# Substitutions in a minibinder against an LprI-like protein

The target was a lysozyme inhibitor LprI-like N-terminal domain-containing protein from Pseudomonadota. Its site was a mostly helical surface, with hydrophobic patches set among polar and charged residues.

Target sequence: MKTARTLTVAFALLTYGAIAIASDSTSQVIRREAPKGITTTFYTCIDKAGSDTIAIGACQTTEKTTQDARLNTTYKALLGKLHGKAKDQLISAERAWLKFQNEDGTFQTLLYGDEIIDNLDLSQNEIFSLCKRADELDRYLSLANGL

Starting binder, 94 residues: MSEVFDELERASERVPPSVREPFLAAVREARRLVRESSDPAVARRLRDAARRLLEAVRRDGGSGEGPSPESIRLHLELMRAVTRAKLESRLREL

Computed backbone of the complex, before any changes:
């Protein structure tokens, strides 16, 4: 196994378990690397799933749906608060982010293997990317509301 | 085409109840994106992922055991294809 201490997405997590800290749950290990906006529902789901890859995949599907919806809703709210050049630049930035996300996701599928663990890692990377962007847009929305 | 998604929805009844809704949600989203897609390559990728999953699920049903590692992998691949299609659709709308 590559690096037991490195949380390379879910890769080290699934093979690593409690090695880093004996009492840590799986969700506690994920939380250390996860963006702030990952839901508590996801963490509860992961701990209930344990090592059951079917259940882990289901947790990920639910969280991906949540973060995707959150991203879109937050973007639209921010867009509605802006006008003029700021609005135009947000649209441009979101186009660039969507393009990058699509290209980077494609690159990752070529870099990772085809095993179950690789697919779980790819799925988690996608969830984290959606969540990180939604978190960023939430911060921008808070600033816009203060204007 | 739309037949693969109908068969996957029917197959959802053999999926464990605890994960049935995420499975069905993925299938419904894939069907919607194929129907709404203006890009034949997107629709083809989604249909191909769905067909591979259906074939694996059919093999699992014949065995009488729970989902195989292959079925789990192919479900995750379908979800990645769905997410990619959603992002591409949003890019075109911007």

All structures and effects on binding described here came from computation, and none was measured in an experiment.

The binder laid its fourth helix along the site, from target Ile54 at one end to target Arg95 and Leu98 at the other. Each mutant carried one substitution in the template, meaning the best binder design up to that point.

## Along the fourth helix and its preceding loop

L91R replaced a leucine late in the helix that rested against target Arg95 and Leu98. It was expected to help binding, and the mutant became the template. The arginine kept both neighbours, reached target Lys99 and formed a backbone hydrogen bond with target Arg95, despite their like charges. Binder Arg84 also engaged target Asn102. A flexible chain with a polar tip may have suited this charged rim better than leucine.

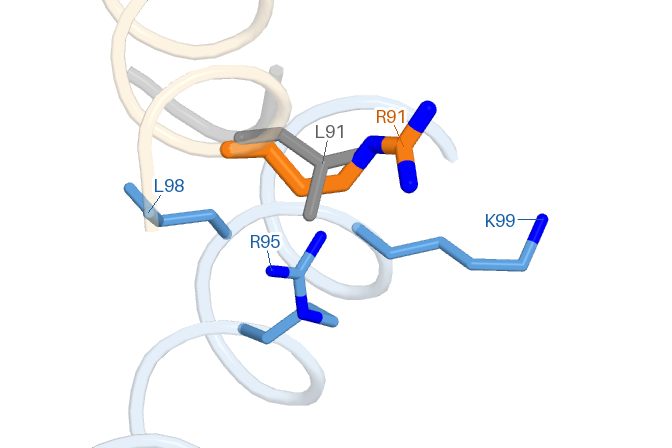
L91R beside target Arg95, Leu98 and Lys99, with the old side chain gray, the new one orange and target residues blue. In every panel, a dashed line is a polar contact in that particular model; the description keeps to bonds found in a majority of the models.

In the loop before the helix, P67L changed a proline lying against target Ile54. This was expected to hurt badly. Leucine found no lasting partner, and binder Arg73, His75 and Thr83 lost contacts, although binder Arg80 gained some. Proline's rigid ring probably helped position the loop and helix.

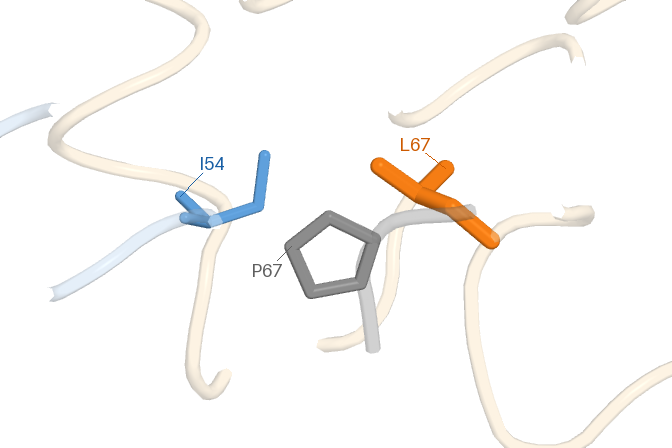
P67L beside target Ile54.

L76R put arginine where leucine had nestled against target Asn119 and Leu120. It too was expected to hurt greatly. The mutant could not be placed reliably on the target, so its contacts were unknown, but a long, charged chain plausibly fitted poorly here.

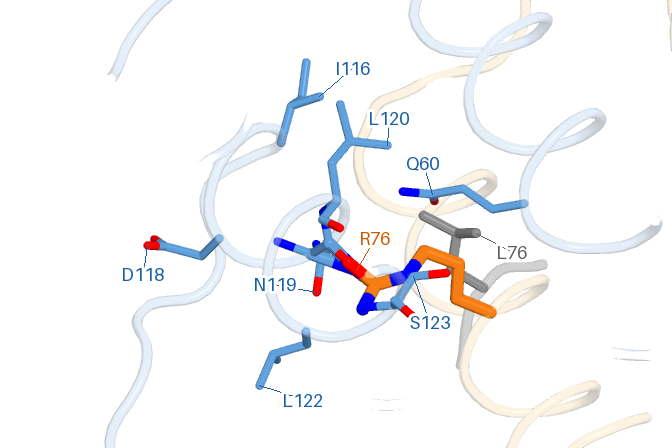
L76R among target residues including Gln60, Asn119 and Leu120.

E93R reversed the charge of a glutamate with no stable target partner. Predicted binding hardly moved, and the template was kept. The arginine likewise stayed free of the target, which probably explained the indifference.

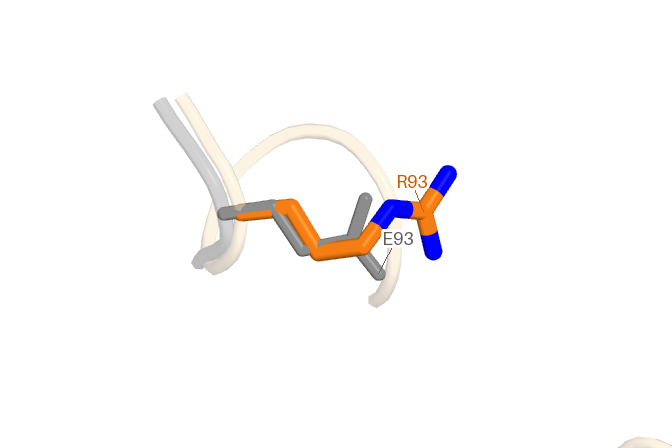
E93R, with no target residue near enough to draw.

R80T shortened an arginine that hydrogen-bonded to target Asn119 and leaned on target Leu122. The change was expected to hurt severely. Threonine only grazed target Lys64 and Glu126. It apparently lacked the reach for the old partners, and new packing by neighbouring binder residues did not compensate.

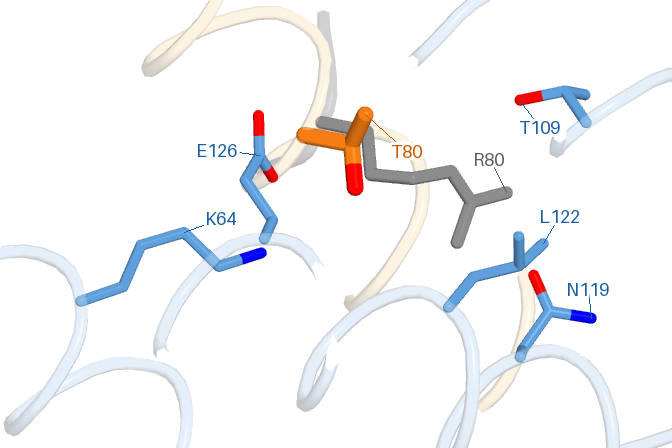
R80T with target Lys64, Asn119, Leu122 and Glu126.

S71A removed the hydroxyl from a serine that made no persistent contact with the target. It was expected neither to help nor to hurt, and was not adopted. Alanine made no such contact either, suggesting a position outside the working interface.

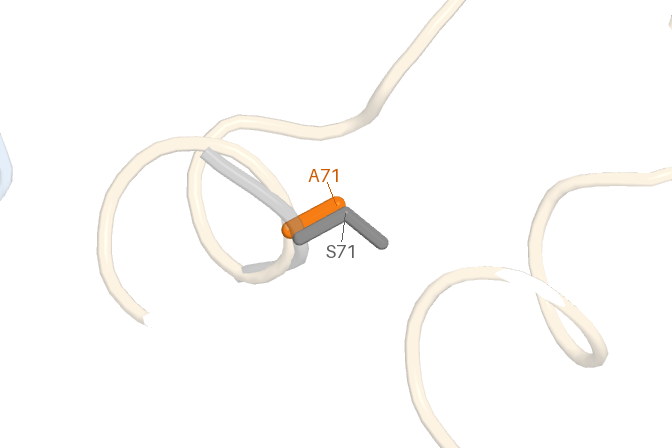
S71A, with no target residue within drawing range.

L76S returned to the leucine beside target Asn119 and Leu120, this time with a small polar residue. Serine was expected to hurt a great deal. It merely brushed target Asn119, and binder His75 lost a hydrogen bond to target Thr61. Together with L76R, this suggested a need for moderate hydrophobic bulk.

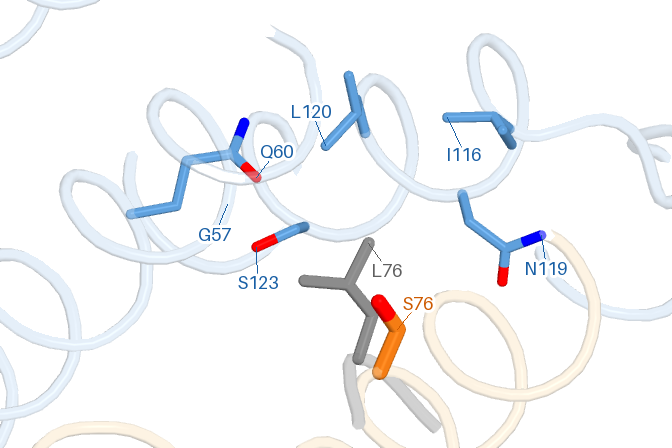
L76S among target residues including Gly57, Asn119 and Leu120.

## Around target Ile54, Thr61 and Thr65

I72A trimmed an isoleucine that touched target Ile54 and Ile116. This substitution was expected to help, and it joined L91R in the template. Alanine retained only target Ile54, but binder Arg73, His75 and Leu76 gained packing against target Glu115, Thr61 and Gly57, respectively, while binder Arg80 left target Leu122. The smaller side chain may have let this end of the helix settle closer.

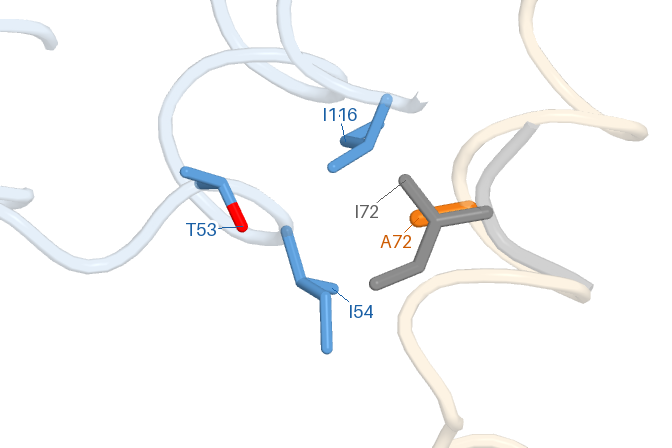
I72A with target Thr53, Ile54 and Ile116.

On the binder's second helix, A25S added a hydroxyl to an alanine lacking any regular target contact. No real change in binding was expected, so the template stood. Serine just skimmed target Thr65, presumably too lightly to matter.

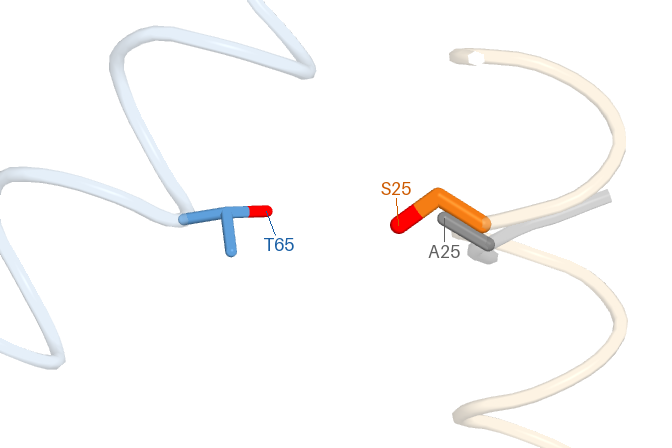
A25S near target Thr65.

Back on the fourth helix, M79L exchanged a methionine that lay across target Thr61 and Lys64. The swap was expected to hurt. Leucine touched the same residues, so the contacts did not explain the result. Perhaps methionine's unbranched chain followed the surface more comfortably.

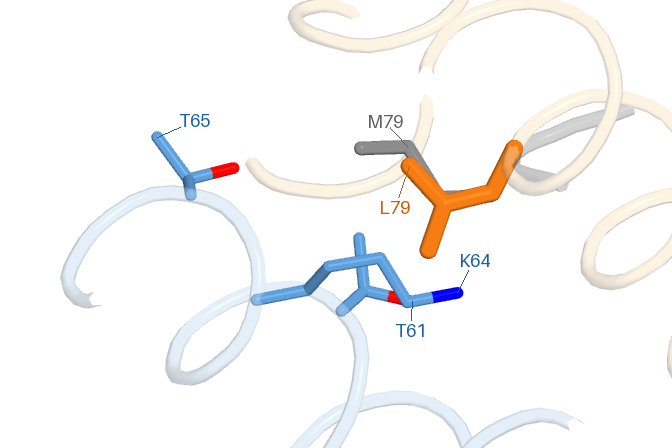
M79L with target Thr61, Lys64 and Thr65.

H75Y enlarged the ring of a histidine resting on target Thr61. It was expected to hurt substantially. The tyrosine moved onto target Ile54 and Gly57, while binder Val19, Pro22 and Arg73 lost contacts and binder Ala72 and Arg80 gained others. The larger ring seemed to nudge the binder out of its seat.

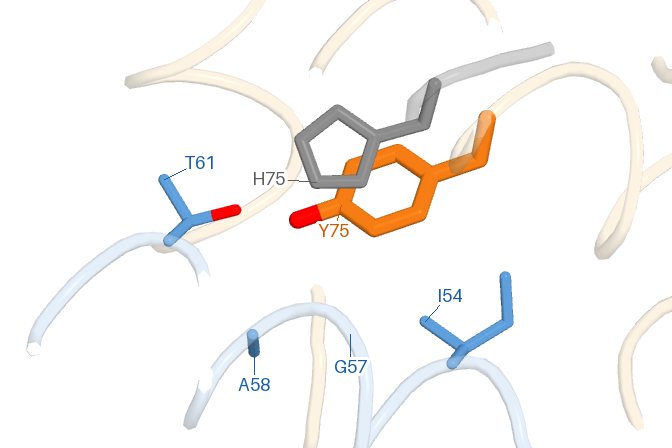
H75Y with target Ile54, Gly57, Ala58 and Thr61.

## The flanks at target Asn102 and Ala58

E88D shortened a glutamate in glancing contact with target Asn102. Binding was expected to stay much the same, and the substitution was not carried forward. Aspartate did hydrogen-bond to that asparagine, but an exposed bond competes with water and may have brought little net gain.

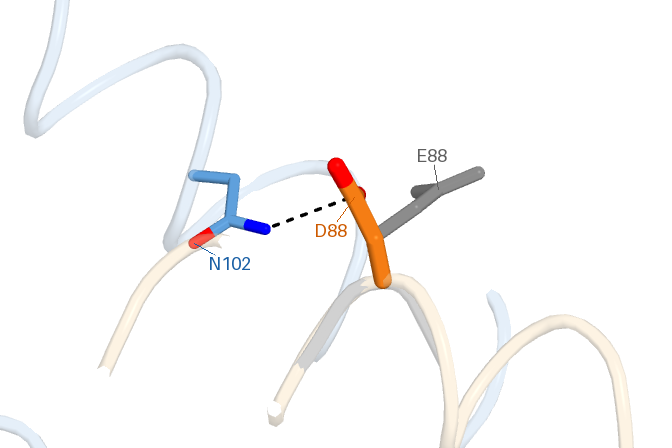
E88D beside target Asn102.

V19F placed an aromatic ring in a binder loop where valine had sat against target Ile54 and Ala58. This mutant was expected to hurt binding. Phenylalanine scarcely reached target Ile54, and binder Pro22, His75 and Leu76 lost packing along the same target helix. The extra bulk probably propped the surfaces apart.

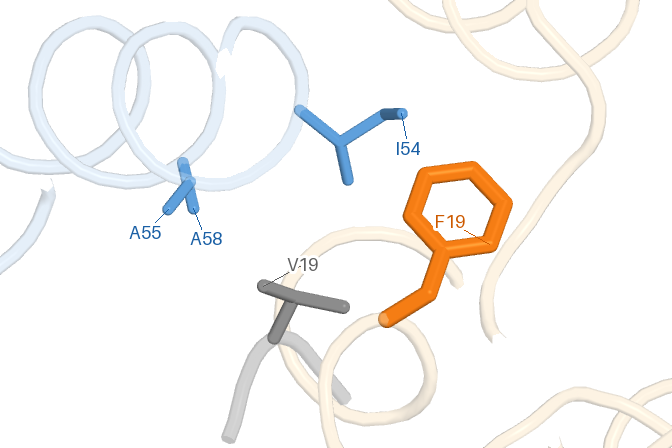
V19F with target Ile54, Ala55 and Ala58.

## The binder's C-terminal end and target Leu98

L87V shrank a leucine surrounded by target Leu98, Gln101, Asn102 and Leu130. The prediction was that it would hurt. Valine kept only target Leu130 from that group and picked up target Asp68, while distant binder Val19 and Pro22 lost their hold on target Ala58. Underfilling this pocket may have shifted the whole binder.

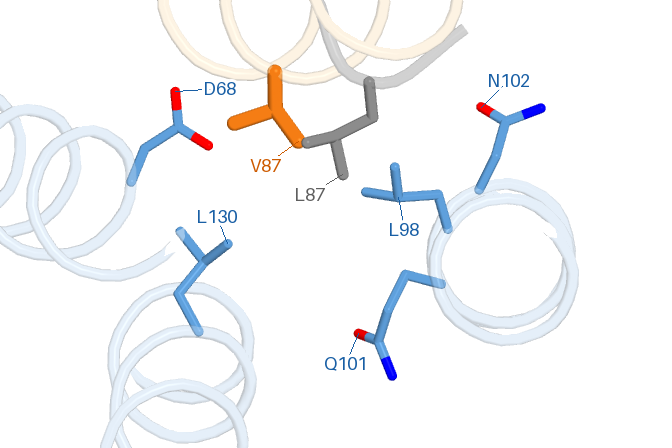
L87V with target Asp68, Leu98, Gln101, Asn102 and Leu130.

R91F replaced the template's arginine, which lay along target Arg95, Leu98 and Lys99. Phenylalanine was expected to hurt. It held the first two but not the lysine, and binder Arg84 and Leu87 parted from target Asn102 and Gln101, respectively. As with the original leucine, a wholly hydrophobic residue seemed less suited to this rim.

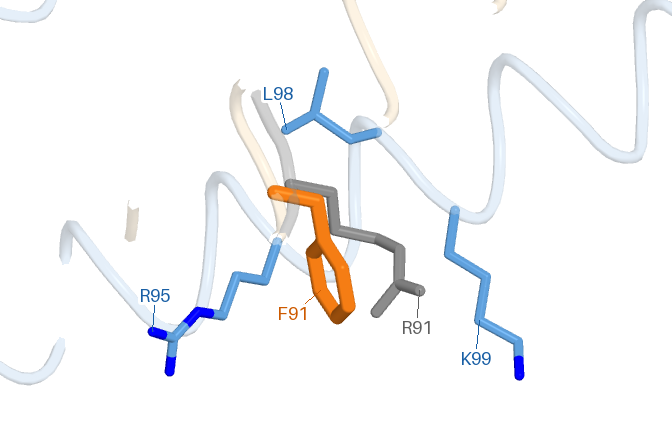
R91F with target Arg95, Leu98 and Lys99.

R91E reversed the charge at the same position, again facing target Arg95, Leu98 and Lys99. It was expected to make little difference, so arginine stayed in the template. Glutamate touched the same target residues as phenylalanine had, and binder Leu87 lost target Leu130. Neither positive charge nor contact with target Lys99 therefore appeared essential, and a flexible, polar chain was the likelier common advantage.

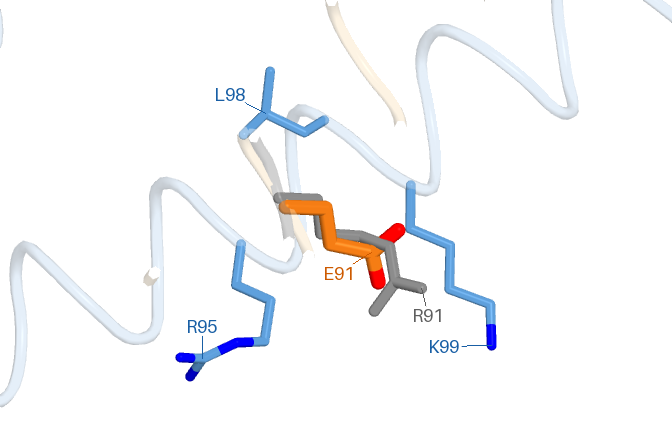
R91E with target Arg95, Leu98 and Lys99.

L94N altered the binder's terminal leucine, which contacted target Tyr75, Glu94, Arg95 and Leu98 and made a backbone hydrogen bond to that arginine. The expected effect was about neutral, leaving the template unchanged. Asparagine stayed against target Tyr75 and Arg95, and hydrogen-bonded to that tyrosine and to the backbone of target Ile91. These polar bonds may have offset the lost packing.

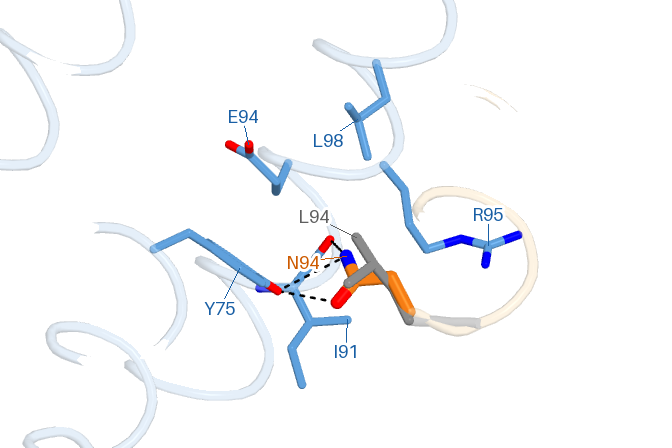
L94N with target Tyr75, Ile91, Glu94, Arg95 and Leu98.

## The whole interface

The best design combined L91R and I72A, which together were expected to help binding greatly relative to the start.

Final sequence: MSEVFDELERASERVPPSVREPFLAAVREARRLVRESSDPAVARRLRDAARRLLEAVRRDGGSGEGPSPESARLHLELMRAVTRAKLESRRREL

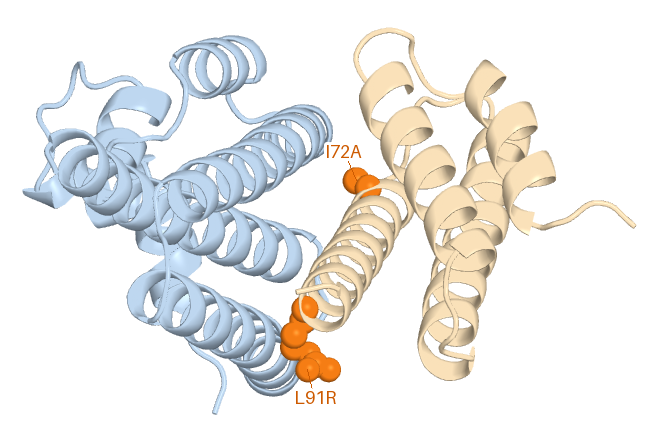
The final complex, with the target pale blue, the binder pale orange and the side chains changed by I72A and L91R as orange spheres.

The predictions favored a closely seated fourth helix, carried by binder Leu76 against target Asn119 and Leu120, a long binder Arg80 reaching target Asn119, and binder Leu87 filling the space by target Leu98 and Leu130. Near target Thr61, they preferred methionine to leucine at binder position 79 and histidine to tyrosine at 75. Binder Lys86 and Arg90 formed salt bridges with target Asp68, but their importance went untested.

Around target Ile54, the predictions favored compact binder residues: Val19, Pro67 and Ala72. At the opposite end, they favored a long polar chain of either charge at binder position 91, and accepted leucine or asparagine at 94. They argued against adding bulk near target Ile54 and Thr61, putting a polar or charged residue at binder position 76, shortening binder residues 80 or 87, and using a purely hydrophobic side chain at binder position 91.